Target, a carboxypeptidase regulatory-like domain-containing protein from Streptomyces: MEVPAPTALPVHQHHHFGEPLPMLEGTVRDGEQQPIRHAAVTVMDTRGRQLVRTTTNAQGEYAVTGLPEGHIVLVVSHPGRHPVVHQKLMQSGVAVRAGFTLHGRTRWTSSPVLAQH

Starting antibody Fv: VH: EVQLVESGGGLVQPGRSLRLSCTASGFTSFIKIMSWVRQAPGKGLEWVAEIIQVPDFIHTEYAESVKGRFTISRDDSKSIVYLQMNSLRTEDTALYYCTRIEPFFLEDDDPPSFGMVVWGKGTTVTVSS VL: DIQMTQSPSSVSASVGDRVTITCRASQSIGSRLNWYQQKPGKAPKLLIYAASNLQSGVPSRFSGSGSGTDFTLTISSLQPEDFASYFCQQGYDVTLTFGGGTKVEME

A model of the two together, with the target as the first chain:
């Protein structure tokens, strides 16, 4: 049985010692770029089966680990706002960042901050 | 093989109300999107309303022409979607279709396109004095 | 709302003809445009999704192209069952909208 080595973490990550590193993380904000707390982030396979679900914290942050390689579908939702649906490609050993804006302008959006990177 | 069956259409006077029903089953994903699309006699198609069910809650959207008058809702125990139509006007006269909307994903295009993949046969609403 | 302008409103054609229908969006929608076929007395049927992708069971004589604001549906060789009305629909905005339709009728 192989014991995983510690992985260096970026500065300012909010991780506890011993927690798995996130494979997918990001933020959810409104149209004024304010964080949205308790937004649901639901991850599904391409056949629509739910893989995992989490919610954002007070800073609008979410993180998910243990996702399979290949395409996954994200549904980001919050009461009173139009949901956002987004497909992402997951690769072994590559952390994916995905930010979202829930402002009801389009059926699909990504965070303007992530789009600039 | 899923069928969408609408009911509740009829002849009503302006200012009155009518409720349409649609059986909504056979979804293959957690995102359950149903809509109503109408077609006035001899005219084109107009999207009217939609209801989006995601794991934690339900979201609704409406065409501007029906906001404040129409309400879309669902009864999960019966797999039925409703369209409550209040303050009906003669311009609401149409064949009303229930539709199932699905997102379409492409490998080189991360954002989906949303389209009506299943249509019912429609139920006729006539608003006339 | 995003306005969808479809032309022509009708076309008279014969079996074997090439038919081209255009659709213009009032703002960019990327590739998020769908095409539907509606035969008389029937509900619409999805033909093409995301500008250029044929729905399952749709004959290869149908094709779609375009992105941004300008889109085209082409029937390469019209068949008797293709006499119908055709509608484009943008799937981008929170409020969905259709083009005004194009009736393809026998000359």
């Amino acid at each position: 049985m192989e014991v995983p080595a510690p992985t260096a973490l970026p500065v300012h990550q909010h991780h506890h010692f011993g927690e798995p590193l996130p494979m997918l993380e990001g933020t959810v904000r409104d149209g004024e770029q304010q964080p949205i707390r308790h937004a649901a982030v639901t991850v599904m396979d391409t056949r629509g089966r739910q893989l995992v679900r989490t919610t954002t914290n007070a800073q609008g942050e979410y993180a998910v680990t243990g996702l399979p390689e290949g395409h996954i579908v994200l549904v980001v939702s919050h009461p009173g706002r139009h949901p956002v649906v987004h497909q992402k490609l997951m690769q072994s050993g590559v952390a994916v960042r995905a930010g979202f804006t829930l402002h009801g302008r389009t059926r699909w959006t990504s965070s303007p901050v992530l789009a600039q990177h | 093989e899923v069928q969408l069956v609408e009911s509740g259409g009829g002849l009503v006077q302006p200012g009155r109300s009518l409720r349409l029903s649609c059986t909504a089953s056979g979804f293959t994903s957690f995102i359950k999107i149903m809509s109503w699309v109408r077609q006035a006699p001899g005219k084109g198609l107009e999207w009217v309303a939609e209801i989006i069910q995601v794991p934690d809650f339900i979201h609704t959207e409406y065409a501007e022409s029906v906001k404040g008058r129409f309400t879309i809702s669902r009864d999960d125990s019966k797999s039925i979607v409703y369209l409550q139509m209040n303050s009906l006007r003669t311009e609401d006269t149409a064949l009303y279709y229930c539709t199932r909307i699905e997102p379409f994903f492409l490998e080189d295009d991360d954002p989906p396109s949303f389209g009506m993949v299943v249509w019912g046969k429609g139920t006729t609403v006539t608003v006339s004095s | 709302d995003i306005q969808m302008t479809q032309s022509p409103s009708s076309v008279s054609a014969s079996v074997g003809d090439r038919v081209t229908i255009t659709c213009r969006a009032s703002q960019s929608i990327g590739s998020r445009l769908n095409w539907y076929q509606q035969k008389p007395g029937k509900a619409p049927k999805l033909l093409i999704y995301a500008a250029s992708n044929l729905q399952s069971g749709v004959p290869s004589r149908f094709s779609g192209s375009g992105s941004g604001t300008d889109f085209t549906l082409t029937i390469s060789s019209l068949q008797p069952e293709d006499f119908a009305s055709y509608f484009c629909q943008q799937g981008y905005d929170v409020t969905l909208t259709f083009g005004g339709g194009t009736k393809v009728e026998m000359e």

The site combines a strand surface bearing M44, V73, V75 and V85 with two loop stretches, R47 to Q50 and H78 to P83. R53 and K88 supply positive charges. Target residues carry no prefix, while antibody residues are marked H: (heavy) or L: (light) and numbered sequentially along each chain.

Every structure and effect on binding here is computed, not measured. Each candidate is built on and compared with the current lead, initially the starting Fv.

## Candidate 1

H:F114L is predicted to destabilize the complex and is set aside. In CDR-H3, H:F114 rests against V85, whereas the leucine variant cannot be placed reliably. Both side chains are hydrophobic, so the ring's size or shape probably matters.

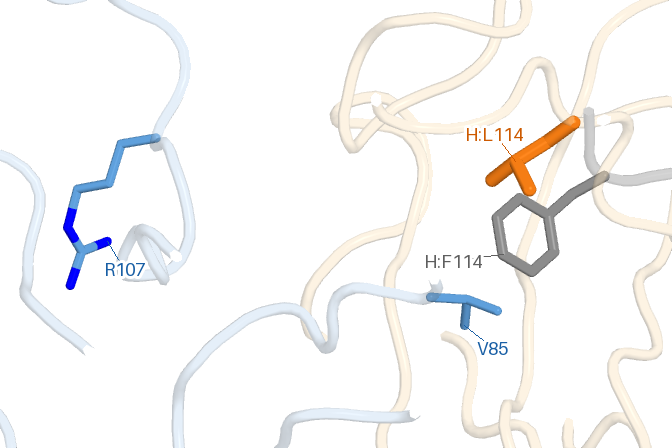
H:F114L near V85 and R107, with the old side chain gray, the new one orange and target residues blue. Here and below, any dashes link polar atoms that lie close in one sampled model; the description keeps to bonds found in a majority of the models.

## Candidate 2

With H:H59Q + H:F105E + H:E107Q, the Fv is expected to be a much weaker binder. In the current lead, H:H59 hydrogen-bonds to the R81 backbone, H:F105 covers V73, V85, H86 and Q87, and H:E107 only grazes Q87. The new arrangement is uncertain. A charge beside two valines is plausibly costly, but the three effects cannot be separated.

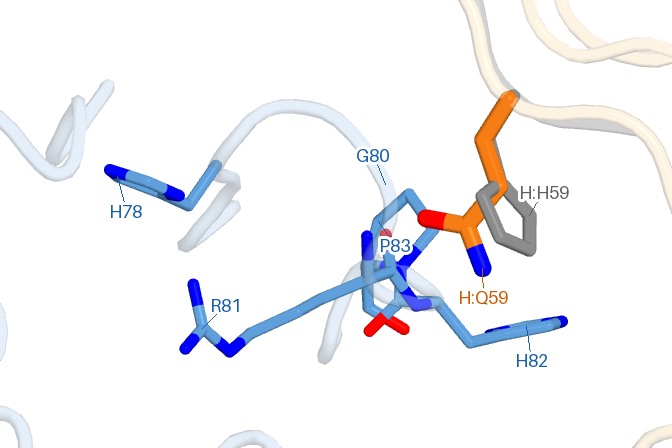
H:H59Q overlaid on the earlier pose, with R81, H82 and P83.

## Candidate 3

H:D56E leaves predicted stability about the same, so aspartate stays. This CDR-H2 position forms a salt bridge with R53 using either acid. The longer glutamate also leans against the arginine, while H:I31 loses contact with V85. The charge pair appears to tolerate either length.

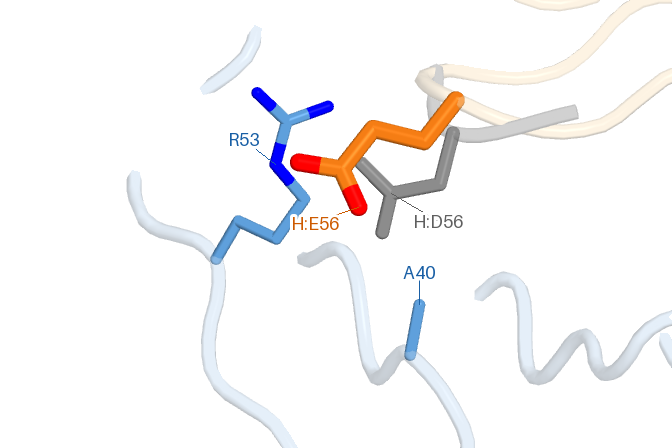
H:D56E beside A40 and R53.

## Candidate 4

H:F30D is predicted to stabilize the complex, and this candidate becomes the current lead. In CDR-H1, phenylalanine lies against M44. Aspartate gives that up for a hydrogen bond to the Q50 backbone, and its own backbone pairs with that of G48. Meanwhile, H:F57 trades contact with P79 for P83. A small polar residue seems to suit the loop's available backbone groups better than a ring does.

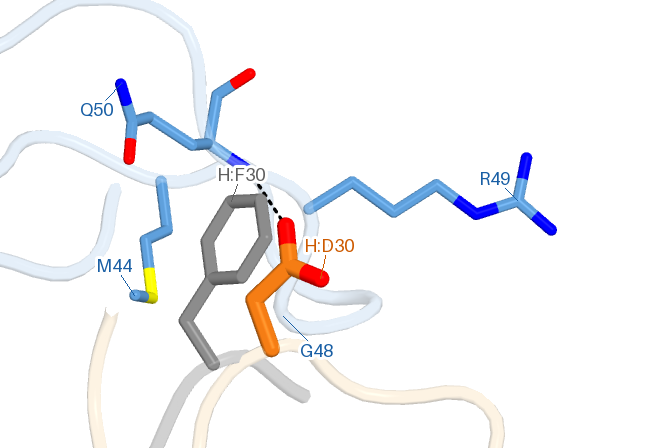
H:F30D with M44, G48, R49 and Q50.

## Candidate 5

A much weaker binder is expected from H:D109S + H:F114Y + L:V94G, and none is kept. H:D109 is peripheral beforehand, but H:F114 contacts V85 and R107, and L:V94 in CDR-L3 meets H82, R105 and T106. No dependable structure emerges for the variant. Glycine may remove useful packing, or the tyrosine hydroxyl may fit poorly.

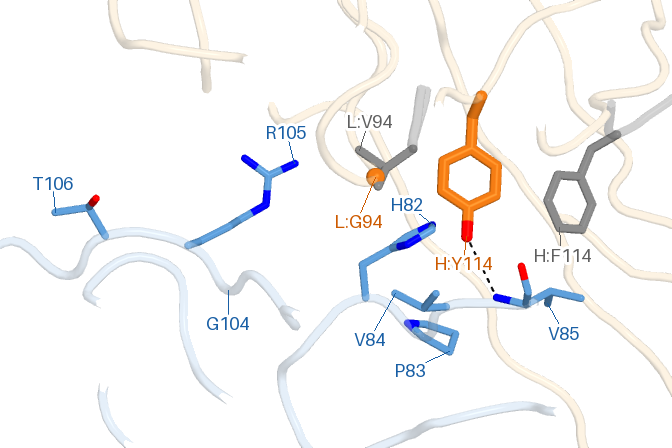
L:V94G and H:F114Y near H82, P83, V85, R105 and T106.

## Candidate 6

H:F57L + L:D93K + L:V94L is predicted to destabilize the complex severely. In the current lead, H:F57 in CDR-H2 lies along S77, H78 and P83, while both light-chain residues hydrogen-bond to R107 through their backbones. The new contacts are unresolved, leaving the lost ring, the reversed charge and the extra bulk near H82 as possible causes.

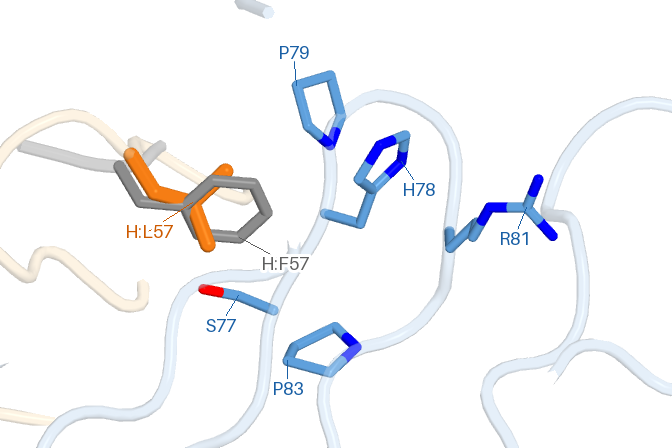
H:F57L among S77, H78, P79, R81 and P83.

## Candidate 7

H:F105N alone is expected to give a far weaker binder, so phenylalanine stays. Its ring reaches from CDR-H3 across V73, V85, H86 and Q87, and without it the model finds no convincing placement. Asparagine is probably too small and polar to cover this partly hydrophobic patch.

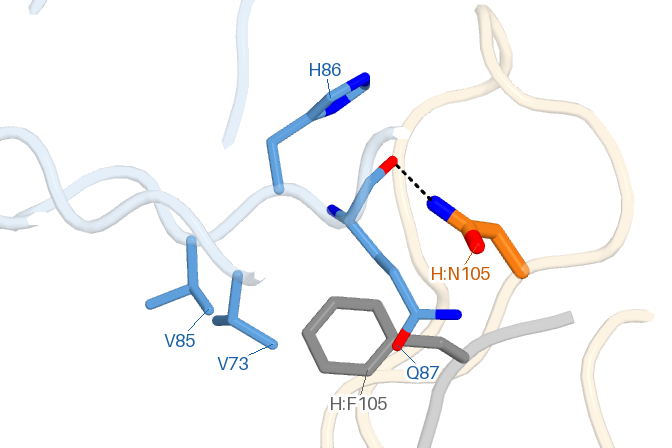
H:F105N with V73, V85, H86 and Q87.

## Candidate 8

Strong destabilization is predicted for H:I52Q + H:D56W + H:E107N. Beforehand, H:I52 sits against H82 and P83, H:D56 pairs with R53, and H:E107 hardly reaches the target. The variant's geometry is unclear. Tryptophan cannot preserve the salt bridge and glutamine makes a nonpolar contact polar, so either could contribute.

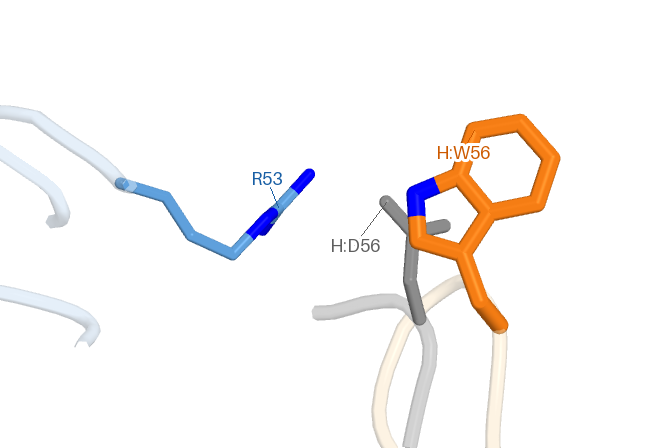
H:D56W overlaid on the earlier pose, beside R53.

## Candidate 9

The H:I31L candidate is expected to be a stronger binder and takes over as the current lead. Both isomers contact M44 and V75 from CDR-H1, and elsewhere H:D108 gains packing against K88. Leucine's branching may fit the hydrophobic surface better, though its unchanged partners do not explain the gain.

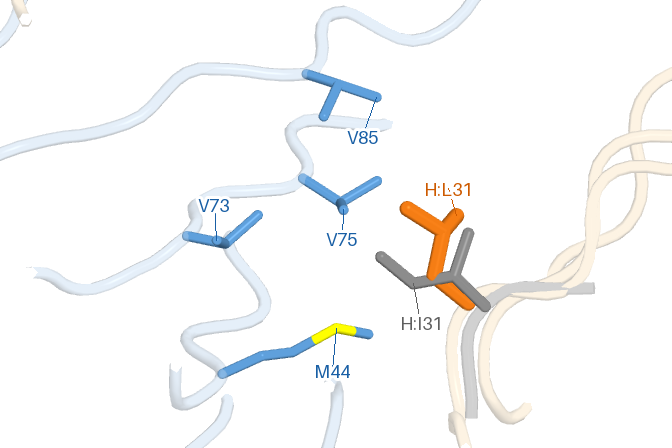
H:I31L among M44, V73, V75 and V85.

## Candidate 10

H:P103K + H:F105S + L:Y92I is predicted to destabilize the complex greatly. H:P103 and H:F105 both contact V85 in the current lead, while L:Y92 merely brushes W108. The variant has no trustworthy pose. The result agrees with the earlier polar replacements of H:F105, although lysine near V85 could add its own penalty.

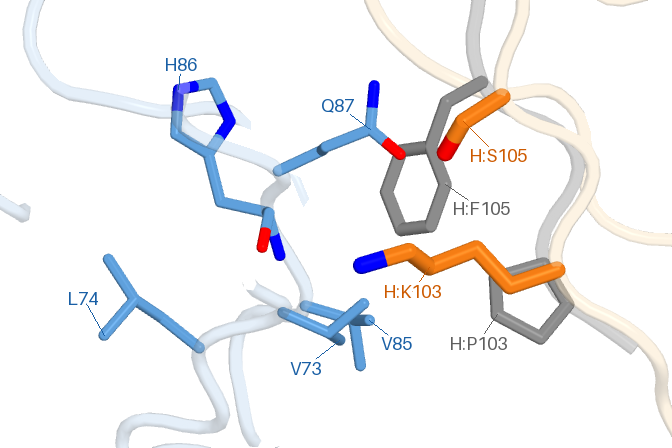
H:F105S and H:P103K overlaid on the earlier pose, with V73, V85, H86 and Q87.

## Candidate 11

With H:H59Y, the Fv is expected to be a comparable binder, and histidine is retained. Tyrosine preserves this CDR-H2 position's packing against R81, H82 and P83 but lacks the hydrogen bond to the R81 backbone. Framework residue H:E61 also leaves H82. The hydrogen bond appears dispensable when a ring keeps the packing.

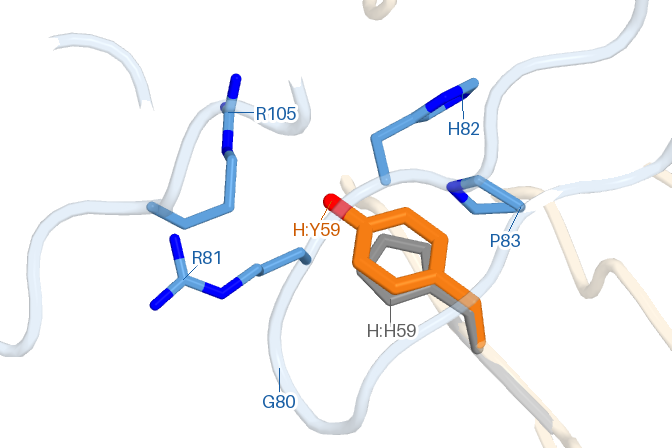
H:H59Y beside R81, H82 and P83.

## Candidate 12

H:S29F + H:D30S + L:V94I yields what is expected to be a much weaker binder. In the current lead, H:S29 skims R47 and G48, H:D30 hydrogen-bonds to G48 and Q50, and L:V94 touches H82. With the new structure in doubt, crowding by the larger side chains and loss of the aspartate remain untested explanations.

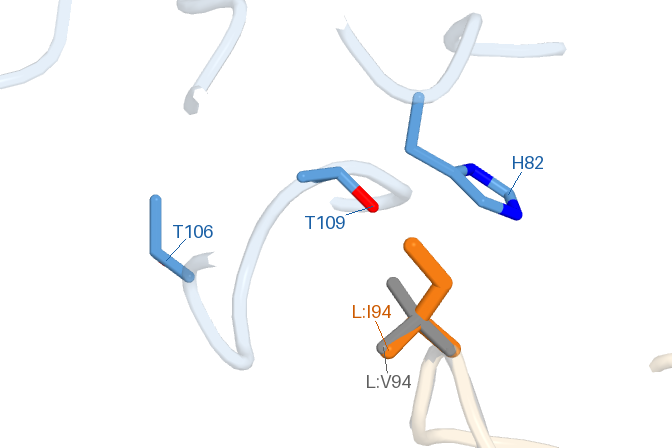
L:V94I overlaid on the earlier pose, near H82, T106 and T109.

## Candidate 13

H:H59L is predicted to destabilize the complex sharply. Leucine keeps P83 and reaches R105 but abandons R81 and H82. H:I52 and H:E61 also lose H82, and a new backbone hydrogen bond from H:T60 to R105 does not appear to compensate. Since tyrosine is tolerated, this loop probably favors a flat ring over a branched side chain.

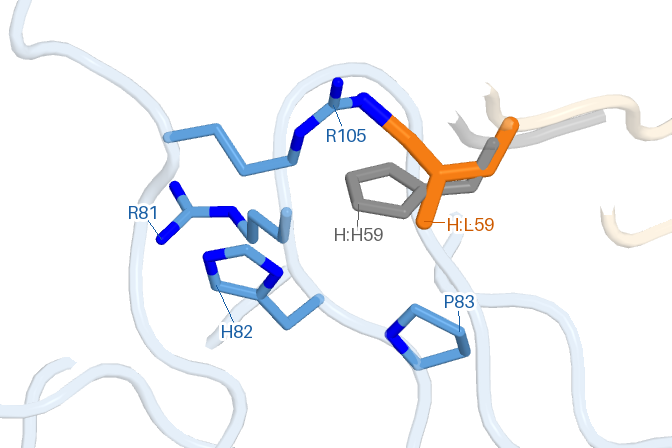
H:H59L with R81, H82, P83 and R105.

## Candidate 14

For H:D30Y + H:E50L + H:P55W, the prediction is a far weaker binder. H:Y30 keeps the backbone pairing with G48 but loses the bond to Q50. H:L50 cannot make glutamate's hydrogen bond to H82, and H:I52 leaves H82 and P83. These losses may outweigh the gains at H:W55, which hydrogen-bonds to Q50 and lies against R53.

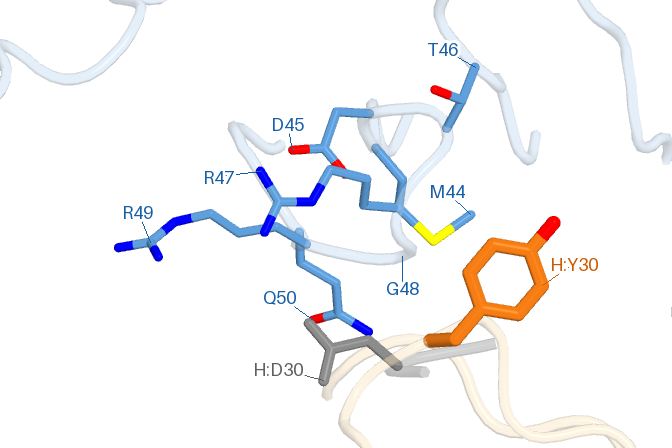
H:D30Y beside the target stretch from M44 to Q50.

## Candidate 15

H:P55N + H:D109H + H:D110L is predicted to stabilize the complex, and all three join the current lead. Where proline only rests against Q50, H:N55 hydrogen-bonds to it and contacts R53, while H:V54 gains T42. In CDR-H3, H:H109 gives up a salt bridge with K88, H:L110 stays marginal near H86, and H:D108 loses a hydrogen bond to H71. Asparagine may suit its polar neighbors, but it is not tested alone, and tryptophan makes similar contacts in candidate 14.

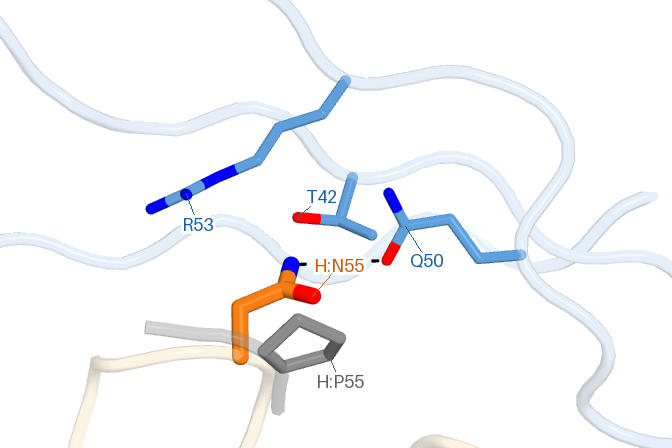
H:P55N with T42, Q50 and R53.

## Candidate 16

H:D108Y is expected to make a much weaker binder and is dropped. In CDR-H3, H:D108 hydrogen-bonds through its backbone to H86, lies against K88 and bonds to the L89 backbone. Tyrosine instead engages H71 and Q87 in a shifted pose, separating H:N55 from R53 and H:P103 from V85. The bulky ring seems to fit only at the expense of other contacts.

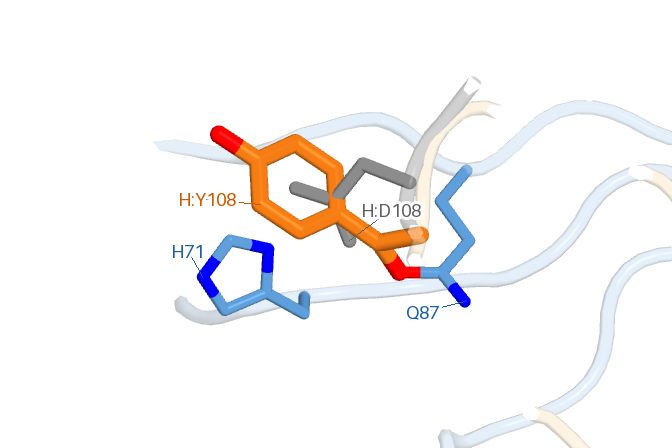
H:D108Y near H71 and Q87, with the old binder overlaid on the new pose.

## The final design and what the site favors

Candidate 15 is the best overall. It carries H:F30D + H:I31L + H:P55N + H:D109H + H:D110L and is expected to be a much stronger binder than the starting Fv.

Final sequences: VH: EVQLVESGGGLVQPGRSLRLSCTASGFTSDLKIMSWVRQAPGKGLEWVAEIIQVNDFIHTEYAESVKGRFTISRDDSKSIVYLQMNSLRTEDTALYYCTRIEPFFLEDHLPPSFGMVVWGKGTTVTVSS VL: DIQMTQSPSSVSASVGDRVTITCRASQSIGSRLNWYQQKPGKAPKLLIYAASNLQSGVPSRFSGSGSGTDFTLTISSLQPEDFASYFCQQGYDVTLTFGGGTKVEME

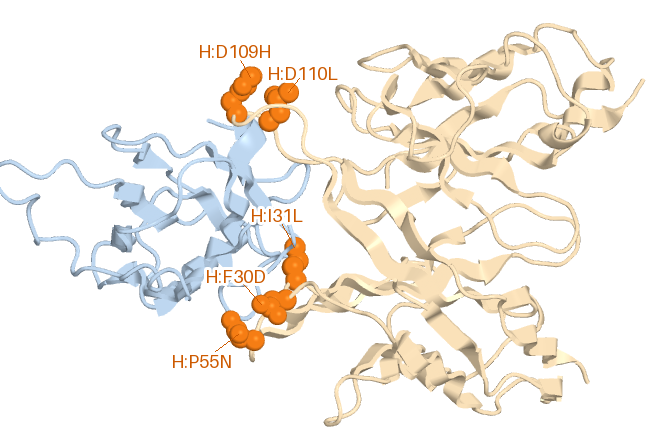
The final complex, with the target pale blue, the binder pale orange and side chains that differ from the start as orange spheres.

The heavy chain carries nearly all of the confidently modelled interface. Over the strands, the predictions favor hydrophobic coverage: phenylalanines at H:105 and H:114 around V85, and leucine at H:31 against M44 and V75. The R81 to P83 stretch prefers a ring at H:59, either histidine or tyrosine. H:I52, H:F57 and L:V94 add packing nearby, though they are varied only in combinations.

Around this core, the predictions favor compact polar residues: aspartate at H:30 for the G48 and Q50 backbone, and at H:108 for H86, K88 and L89. Either acid at H:56 pairs with R53, while asparagine at H:55 is supported only as part of a group.

The predictions argue against a small polar residue at H:105, leucine in place of the rings at H:59 or H:114, and a bulky ring at H:108.